# Minibinder variants against bacterial ribosome maturation factor RimM

Target sequence: MRPGLQPSLGLTSSSLPDDALEVGRILDAWGVKGWVKILPHSTDPEALFSAKTWYLQTPDVKFRPGFSLFSGTVSLKVDEAKIHSGAVVAKFSGLDDRDAAEALRGARIFLSRSSFPAASADEYYWVDLIGLNVLNREGVALGCVRDLMATGPHSVLCVEYASTQEDGTSATAERMIPFVAAYVDKVDIAGKCITVDWQPDY

Starting binder: DREERAQFLRFMREMYELQRRGIPPELRRARLGGRVRVDEDAEVLPDLSEFVELTREYWREMKAEYERLERELARR

In silico complex, binder last:
Amino acid sequence: MRPGLQPSLGLTSSSLPDDALEVGRILDAWGVKGWVKILPHSTDPEALFSAKTWYLQTPDVKFRPGFSLFSGTVSLKVDEAKIHSGAVVAKFSGLDDRDAAEALRGARIFLSRSSFPAASADEYYWVDLIGLNVLNREGVALGCVRDLMATGPHSVLCVEYASTQEDGTSATAERMIPFVAAYVDKVDIAGKCITVDWQPDY
Amino acid sequence: DREERAQFLRFMREMYELQRRGIPPELRRARLGGRVRVDEDAEVLPDLSEFVELTREYWREMKAEYERLERELARR
Repeated sequence: MRPGLQPSLGLTSSSLPDDALEVGRILDAWGVKGWVKILPHSTDPEALFSAKTWYLQTPDVKFRPGFSLFSGTVSLKVDEAKIHSGAVVAKFSGLDDRDAAEALRGARIFLSRSSFPAASADEYYWVDLIGLNVLNREGVALGCVRDLMATGPHSVLCVEYASTQEDGTSATAERMIPFVAAYVDKVDIAGKCITVDWQPDY
Repeated sequence: DREERAQFLRFMREMYELQRRGIPPELRRARLGGRVRVDEDAEVLPDLSEFVELTREYWREMKAEYERLERELARR
């Protein structure tokens, strides 16, 4: 007795890992042997090449309203992912023809954060900076990193802190601190702290 | 220079809001897997007007890329 079509295509029902990050989408079938072309969300998609299991979720309905290959979350074993002629392409175990590859179009790709390659000594993942405490050189707490902003040549920390209003109520406020050596003394991921040369009244 | 810093910081807040509103939500979440480094070459910020123009050019390019990606996904 054969299993259902999803197991014969290598699709395994799964839950999404708690640390999963969306890294791209399946763009289209590539060739006739079950390969797919990937649209990565990042210009540097190294994680796609190191992870051996990818998690897929159904496409956004606006982009593919007729998707029916699976529901919820599935996992796939990746036989190979590579760059070919400037495009990212991948081959999944058990998914061997163009029709199956085409049925995946628009699926959203997630990887566990723990499967990401180590960042180099002077690099940090955005996700690892979110939530860090920010202190100045005098030990004054400036808030926590909520987000980052790209400005072309530079990135900027968006640091959220509690502000007391005139009527005594609390509100949130934000600091914008350039992520540059002139202002950032130390990034301590393990200690969950960034030390900066910045004053509270900026 | 105090006024110059204040003008610079107002610009940065304005650009943050424009980027936040202009980037599709799913792509904003996807940026979490991206990498950044502390920029060692920015010990001296460029002239303010040059920095403003570089940031506007970056945003224009990023917005065009998002529009291209939406068209590509919609064609299929």

Every structure and every effect on binding reported here came from computation, not experiment.

## 1. Y16→E/R31→L/A42→P/Y58→R

In the starting binder, the first incumbent, Y16 (helix 1) hydrogen-bonded to target D147 and lay against M149, C158 and M176. Binder R31 (helix 2) touched target W126, loop residue A42 touched target V180, and Y58 (helix 3) covered target A150–G152.

Predicted binding was greatly diminished, and no reliable complex emerged. Replacing two surface-covering tyrosines with charged residues may have contributed, particularly with glutamate facing the target's acidic D147.

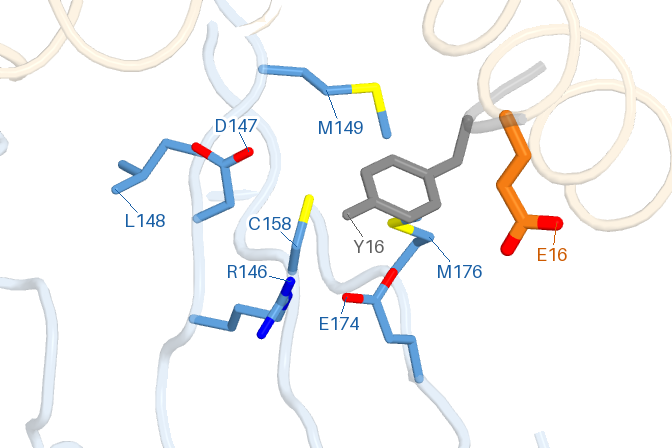
Y16→E near target D147, M149, C158 and M176, with the old side chain gray, the new one orange and target residues blue. In every panel, a dashed line is a polar contact in that particular model; the text goes by what most predictions agree on, which may be fewer bonds.

## 2. E40→D/L45→F/R76→K

Binder loop residues E40, L45 and R76 only grazed target A181, H154 and R105, respectively.

In summary, the prediction was neutral, and the incumbent stayed. D40 still brushed the target, while F45 and K76 made no lasting contact. These marginal positions probably had little to lose.

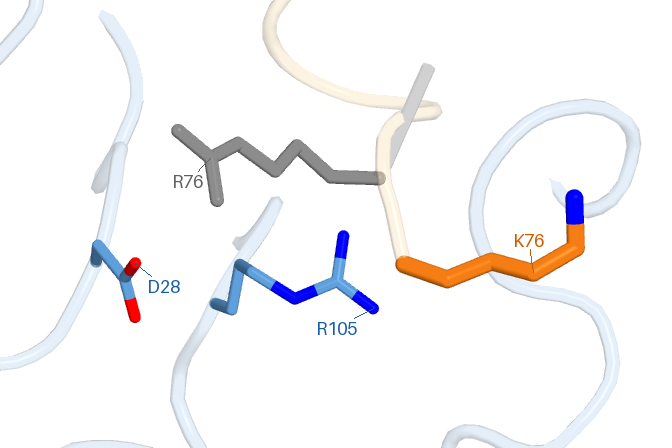
R76→K near target D28 and R105.

## 3. R13→A/A30→G/T55→A

Binder R13 (helix 1) hydrogen-bonded to the backbone of target E174. A30 (helix 2) rested on target H41, and T55 (helix 3) on target T151.

According to the model, these swaps likely weakened binding. A55 kept its contact, but A13 lost the hydrogen bond and G30 hardly reached the target. Glycine may also have loosened helix 2.

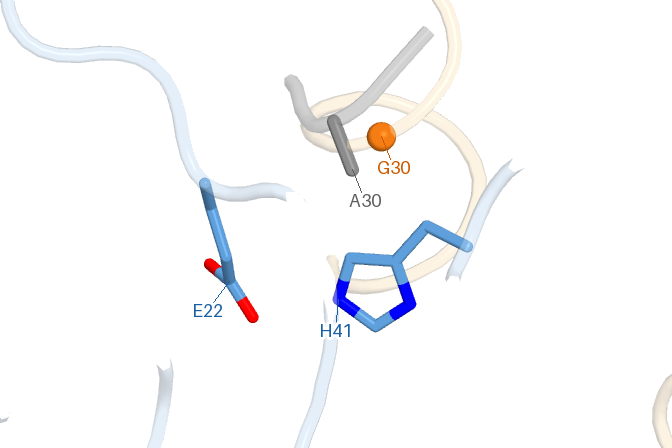
A30→G near target E22 and H41.

## 4. A6→R/Y66→H

Neither A6 (helix 1) nor Y66 (helix 3) of the binder touched the target consistently.

This variant was predicted to bind no differently from the incumbent and was not kept. Both new residues also stayed clear of the interface, which probably explained the tolerance.

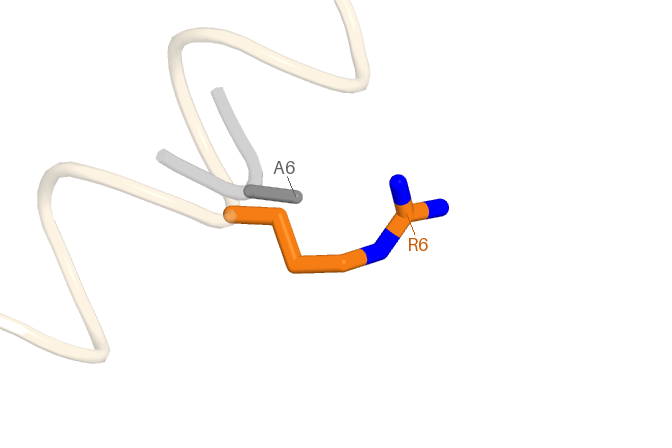
A6→R, with no target residue near enough to draw.

## 5. E26→L/R31→N/A42→L/E72→L

Binder E26 (helix 2) formed a salt bridge with target R25 but sat near the like-charged D60. R31 and A42 touched target W126 and V180, and E72 (helix 3) grazed target L27.

The calculations indicated that these swaps strongly disfavored complex formation. With no dependable binding mode, contacts could not explain why. Like variant 1, this one altered both R31 and A42, making either a suspect.

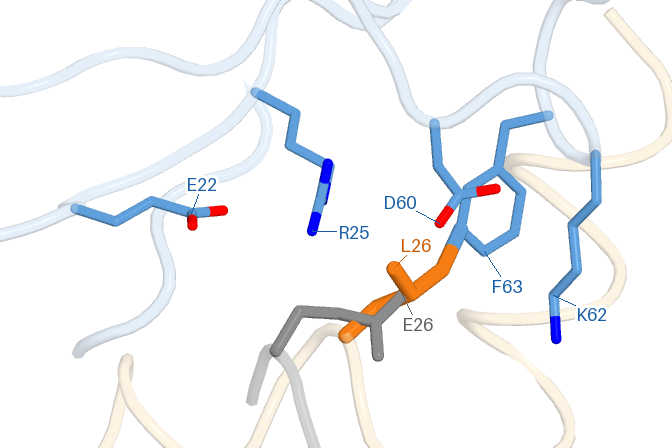
E26→L near target R25, D60 and F63.

## 6. E26→W/G33→A/V38→L/F51→A

Binder E26 lay between opposite target charges, and G33 (helix 2) skimmed target L21, F116 and Y125. Loop residue V38 sat against target F179, V180, A181 and V184, while F51 (helix 3) touched target T151 and H154.

The modelled complex appeared more stable, and this variant became the incumbent. W26 lay against target R25 and H41, and A33 reached target L21 and F116. L38 kept the hydrophobic patch and added a backbone hydrogen bond to target D122, whereas A51 lost contact. Better nonpolar packing and removal of an acid near target D60 plausibly outweighed that loss, though no swap was tested alone.

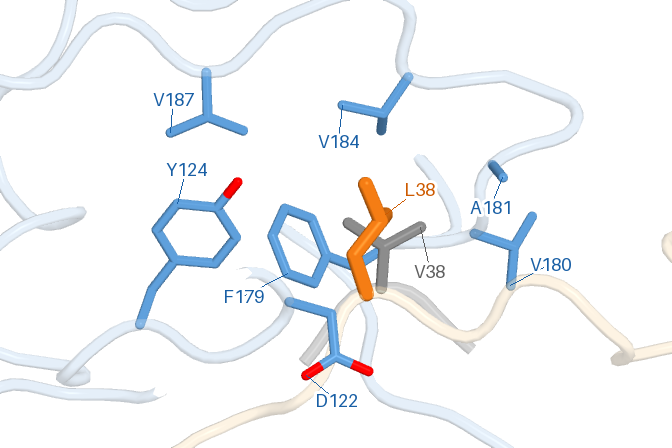
V38→L near target D122, F179, V180, A181 and V184.

## 7. Y16→R/Y58→R

The binder's two tyrosines covered target D147, M149, C158 and M176 (Y16) and A150–G152 (Y58).

Predicted binding was diminished. R16 kept its neighbors and formed salt bridges with target D147 and E174, but R58 only brushed target G152. The added charge pairs apparently did not make up for the lost rings.

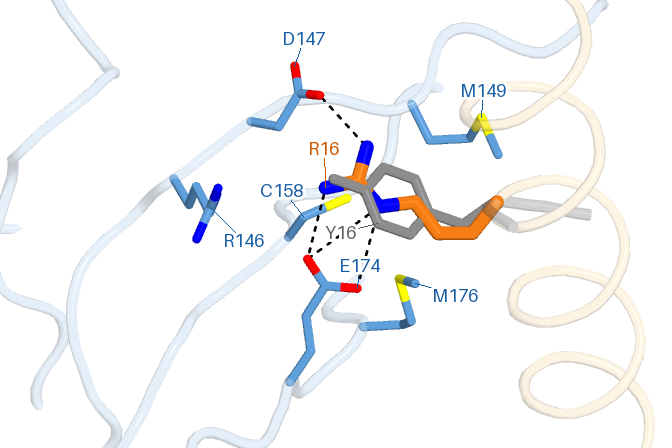
Y16→R near target D147, M149, E174 and M176.

## 8. W26→Y/A33→L/V44→I

Binder W26 touched target R25 and H41, A33 touched target L21 and F116, and loop residue V44 touched target Y183.

The predicted result was a large setback. Y26 traded its partners for target F63, while L33 additionally reached target V23 and S42, and I44 reached target P178 and V180. Wider contact did not help, perhaps because leucine crowded a site suited to alanine or because tyrosine covered less than tryptophan.

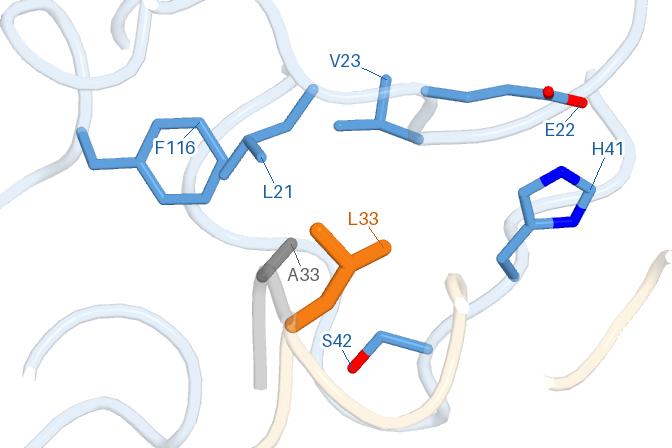
A33→L near target L21, V23, S42 and F116.

## 9. R31→Y/G34→I/R35→W/L73→I

Binder R31 touched target W126, with which loop residue G34 made a backbone hydrogen bond. R35 (strand 1) formed salt bridges with target D44, E46 and E123, and L73 (helix 3) lay against target R25, L39 and F63.

By the model's account, binding likely fell sharply, and no credible arrangement was found. Tryptophan could not neutralize the target's acidic cluster, and β-branched isoleucine may have strained the backbone at binder position 34.

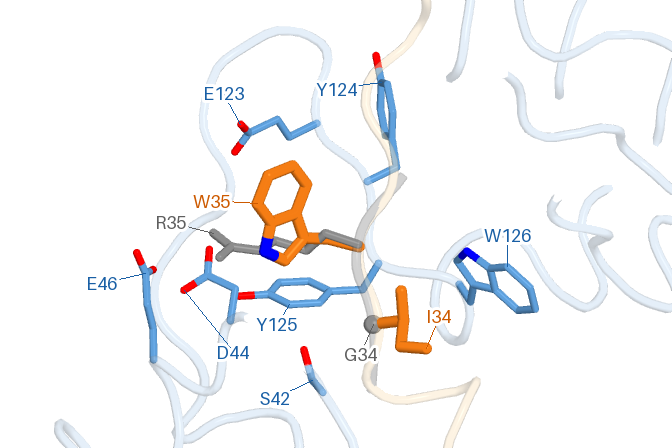
R35→W and G34→I near target D44, E46, E123 and W126.

## 10. R31→Y/D39→K/R76→E

Binder R31 rested on target W126, loop residue D39 shared a backbone hydrogen bond with target A181, and R76 grazed target D28 and R105.

This variant was probably a weaker binder than the incumbent, as modelled. Y31 still touched target W126, K39 kept the backbone bond and added one to target P153, and E76 remained marginal. Binder V44 lost target Y183, but the contacts gave no clear explanation.

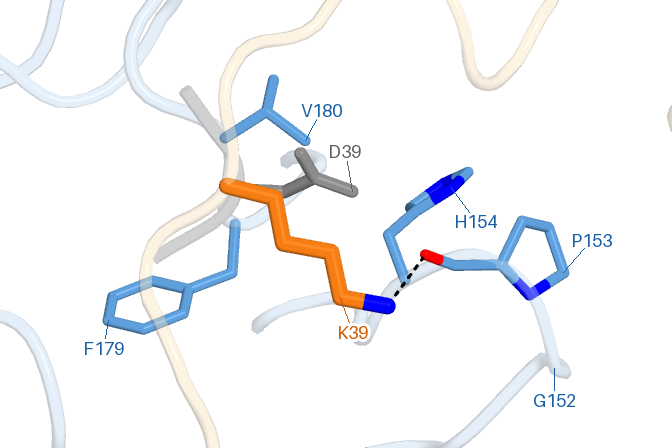
D39→K near target P153 and H154.

## 11. L9→A/G34→F/M62→R

Binder L9 (helix 1) lay against target M176, W198 and Y202. G34 offered only its backbone bond to target W126, and M62 (helix 3) had no stable contact.

Our calculations indicated that these swaps favored complex formation, giving a new incumbent. F34 kept the backbone bond and set its ring against target H41, S42 and W126, plausibly filling unused space. A9 largely withdrew and R62 stayed clear. On helix 1, R2 gained a salt bridge with target D201, and R5 reached target Y183 and D197, so the credit may have been shared.

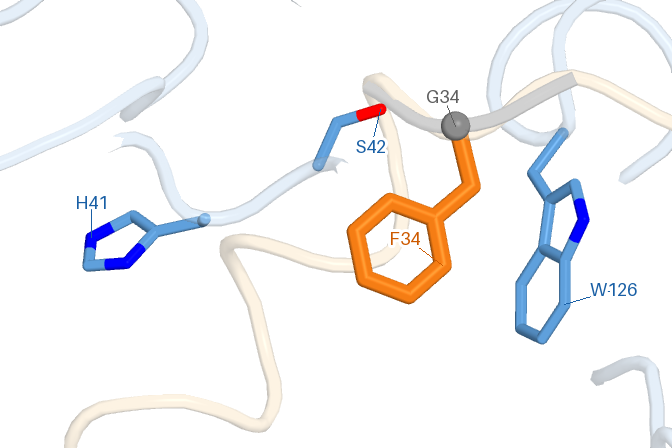
G34→F near target H41, S42 and W126.

## 12. M12→A/Q19→W/L32→T

On binder helix 1, M12 touched target M149, T151 and M176, and Q19 touched target M149. L32 (helix 2) lay against target L21 and V127, with a backbone bond to the latter.

The computed complex appeared less stable than the incumbent's. A12 retained only target M176, and T32 lost target L21. W19 added target W126 and L148, which apparently did not offset shrinking two hydrophobic anchors.

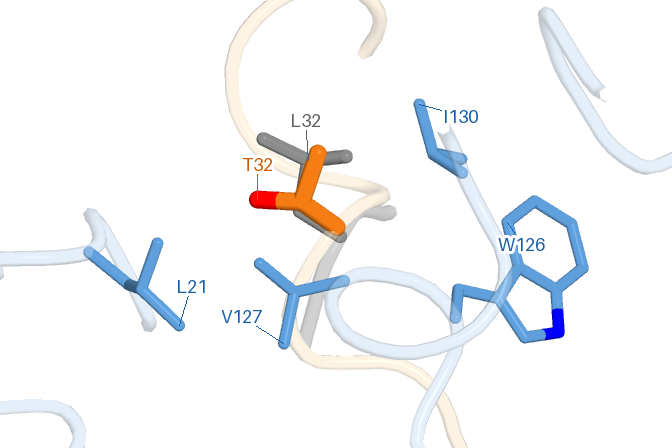
L32→T near target L21 and V127.

## 13. F8→R/R31→L/F34→Q/Y58→R

Binder F8 (helix 1) touched target P178, and R31 both touched target W126 and paired with D147. F34 covered target H41, S42 and W126, and Y58 covered target A150–G152.

Predicted binding was greatly diminished. R8 left the interface, L31 lost the salt bridge, Q34 kept only target W126, and R58 again barely reached the target. Losing three aromatic rings and a charge pair together was the likely cause.

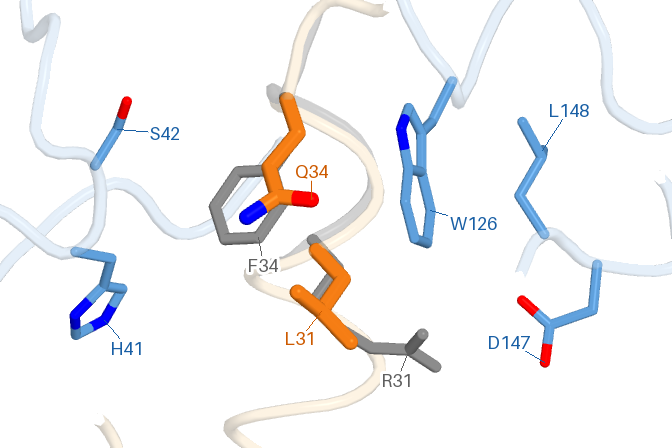
F34→Q and R31→L near target H41, S42, W126 and D147.

## 14. M12→L/D39→S

Binder M12 lay against target M149, T151 and M176, while D39 now only grazed target A181.

The prediction amounted to an improvement, and the variant became the incumbent. L12 gave up target T151 but took in V156 and P178, and S39 restored the backbone bond to target A181. Binder Q19 also gained a hydrogen bond to the backbone of target A150. Leucine may have fitted the hydrophobic patch better, although serine's share could not be separated.

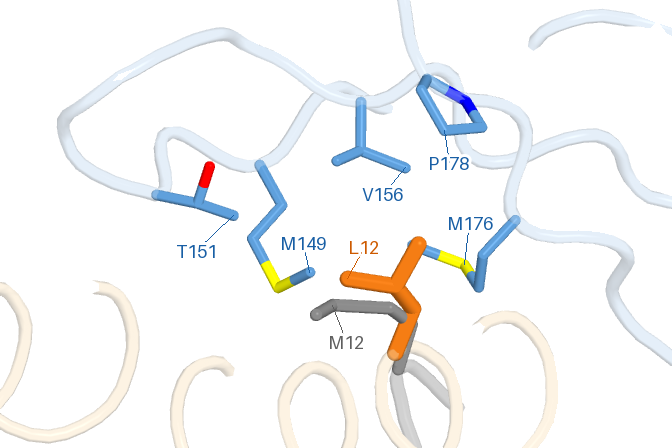
M12→L near target M149, V156, M176 and P178.

## 15. L45→V/E70→Q

Binder L45 by now lay against target H154, V180 and Y183, and E70 (helix 3) formed a salt bridge with target K62.

From what the model said, these swaps likely diminished binding. V45 lost contact, and neutral Q70 merely brushed target F63. Either loss could have mattered, since position 45 was more engaged than in variant 2.

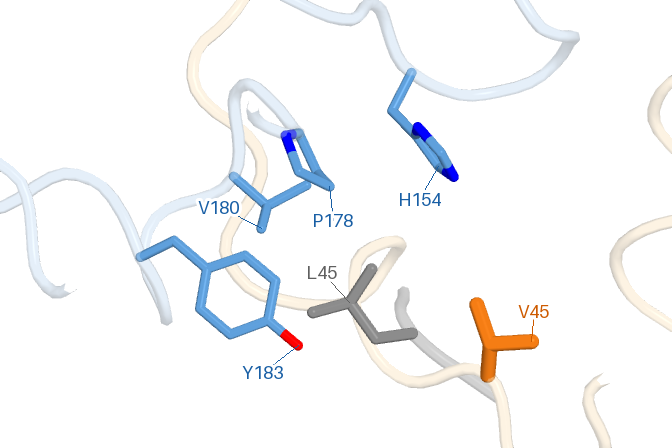
L45→V near target H154, V180 and Y183.

## 16. L12→I/A30→V/E40→Q

Binder L12 touched target M149, V156, M176 and P178. A30 touched target E22 and H41, and E40 touched target A181.

With these swaps, the binder was predicted to be far weaker than the incumbent. I12 kept only target V156 and M176, and binder A9, R13 and M15 also lost contacts. V30 kept its partners, while Q40 hydrogen-bonded to target D122. β-branched residues suit helices poorly and may have disturbed the fit at positions 12 and 30.

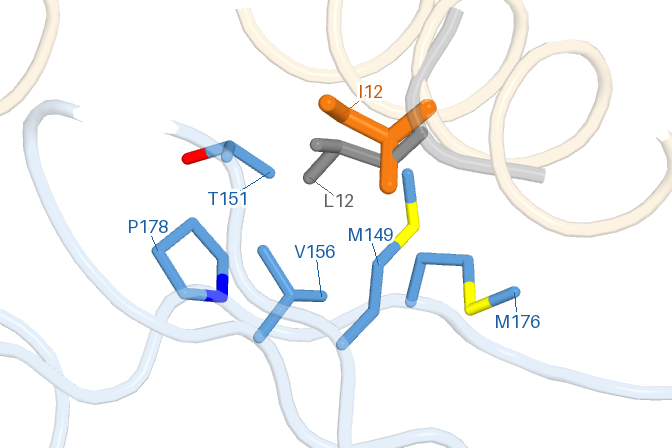
L12→I near target M149, V156, M176 and P178.

## 17. F34→Y/E72→I

Binder F34 covered target H41, S42 and W126, and E72 touched target L27.

The calculations found these swaps neutral toward complex formation, so the incumbent stayed. Y34 lost target H41 but kept the other contacts and the backbone bond, while I72 only grazed target L27. Either aromatic ring seemed adequate at position 34.

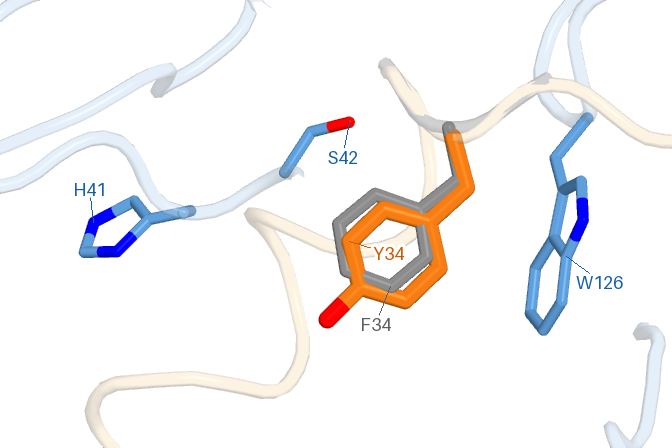
F34→Y near target H41, S42 and W126.

## 18. V44→E/Y58→H

Binder V44 touched target P153 and H154, and Y58 covered target A150–G152.

The modelled complex appeared as stable as the incumbent's, and the swaps were not kept. E44 left the interface, suggesting that valine had contributed little. H58 preserved the coverage that arginine had lost, consistent with a preference for a flat ring.

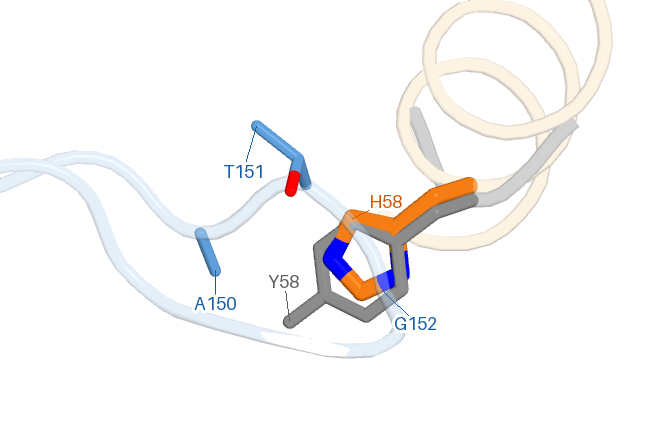
Y58→H near target A150, T151 and G152.

## Final design

Variant 14 was the overall best, carrying the swaps from variants 6, 11 and 14. It was predicted to bind far better than the starting design, with a confidently modelled interface.

Final binder: DREERAQFARFLREMYELQRRGIPPWLRRARLAFRVRLSEDAEVLPDLSEAVELTREYWRERKAEYERLERELARR

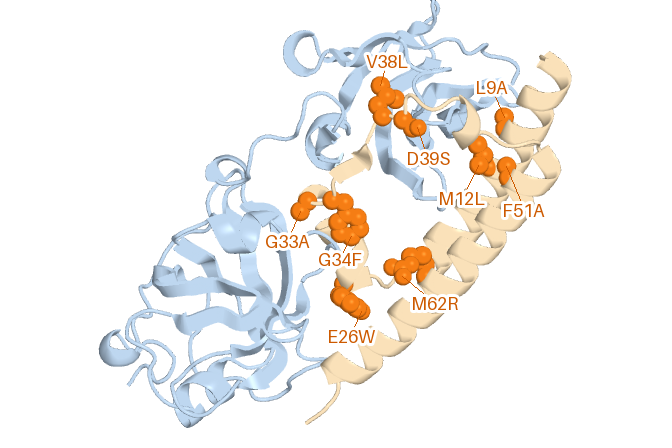
The final complex, with the target pale blue, the binder pale orange and side chains that differ from the start as orange spheres.

## What the predictions favored against RimM

Swaps were always made in groups, so these preferences were inferences. On binder helix 1, the predictions favored leucine at 12 and tyrosine at 16 over the target surface around M149 and M176. Around helix 2, they favored tryptophan at 26 against target R25 and H41, alanines at 30 and 33, leucine at 32, and an aromatic ring at 34 beside target W126.

Binder positions 32–39 supplied backbone hydrogen bonds, with leucine at 38 on target F179–V184 and serine at 39. Arginines suited the target's acids, with binder R31 facing D147 and R35 facing D44, E46 and E123. Further along the binder, the model favored leucine at 45, a flat ring at 58 and glutamate at 70 opposite target K62.

The predictions argued against replacing binder R31, putting arginine at 58, shrinking hydrophobic anchors, enlarging A33, or placing β-branched residues at 12, 30 or 34. Positions away from the target, such as binder 6 and 66, tolerated change without predicted gain.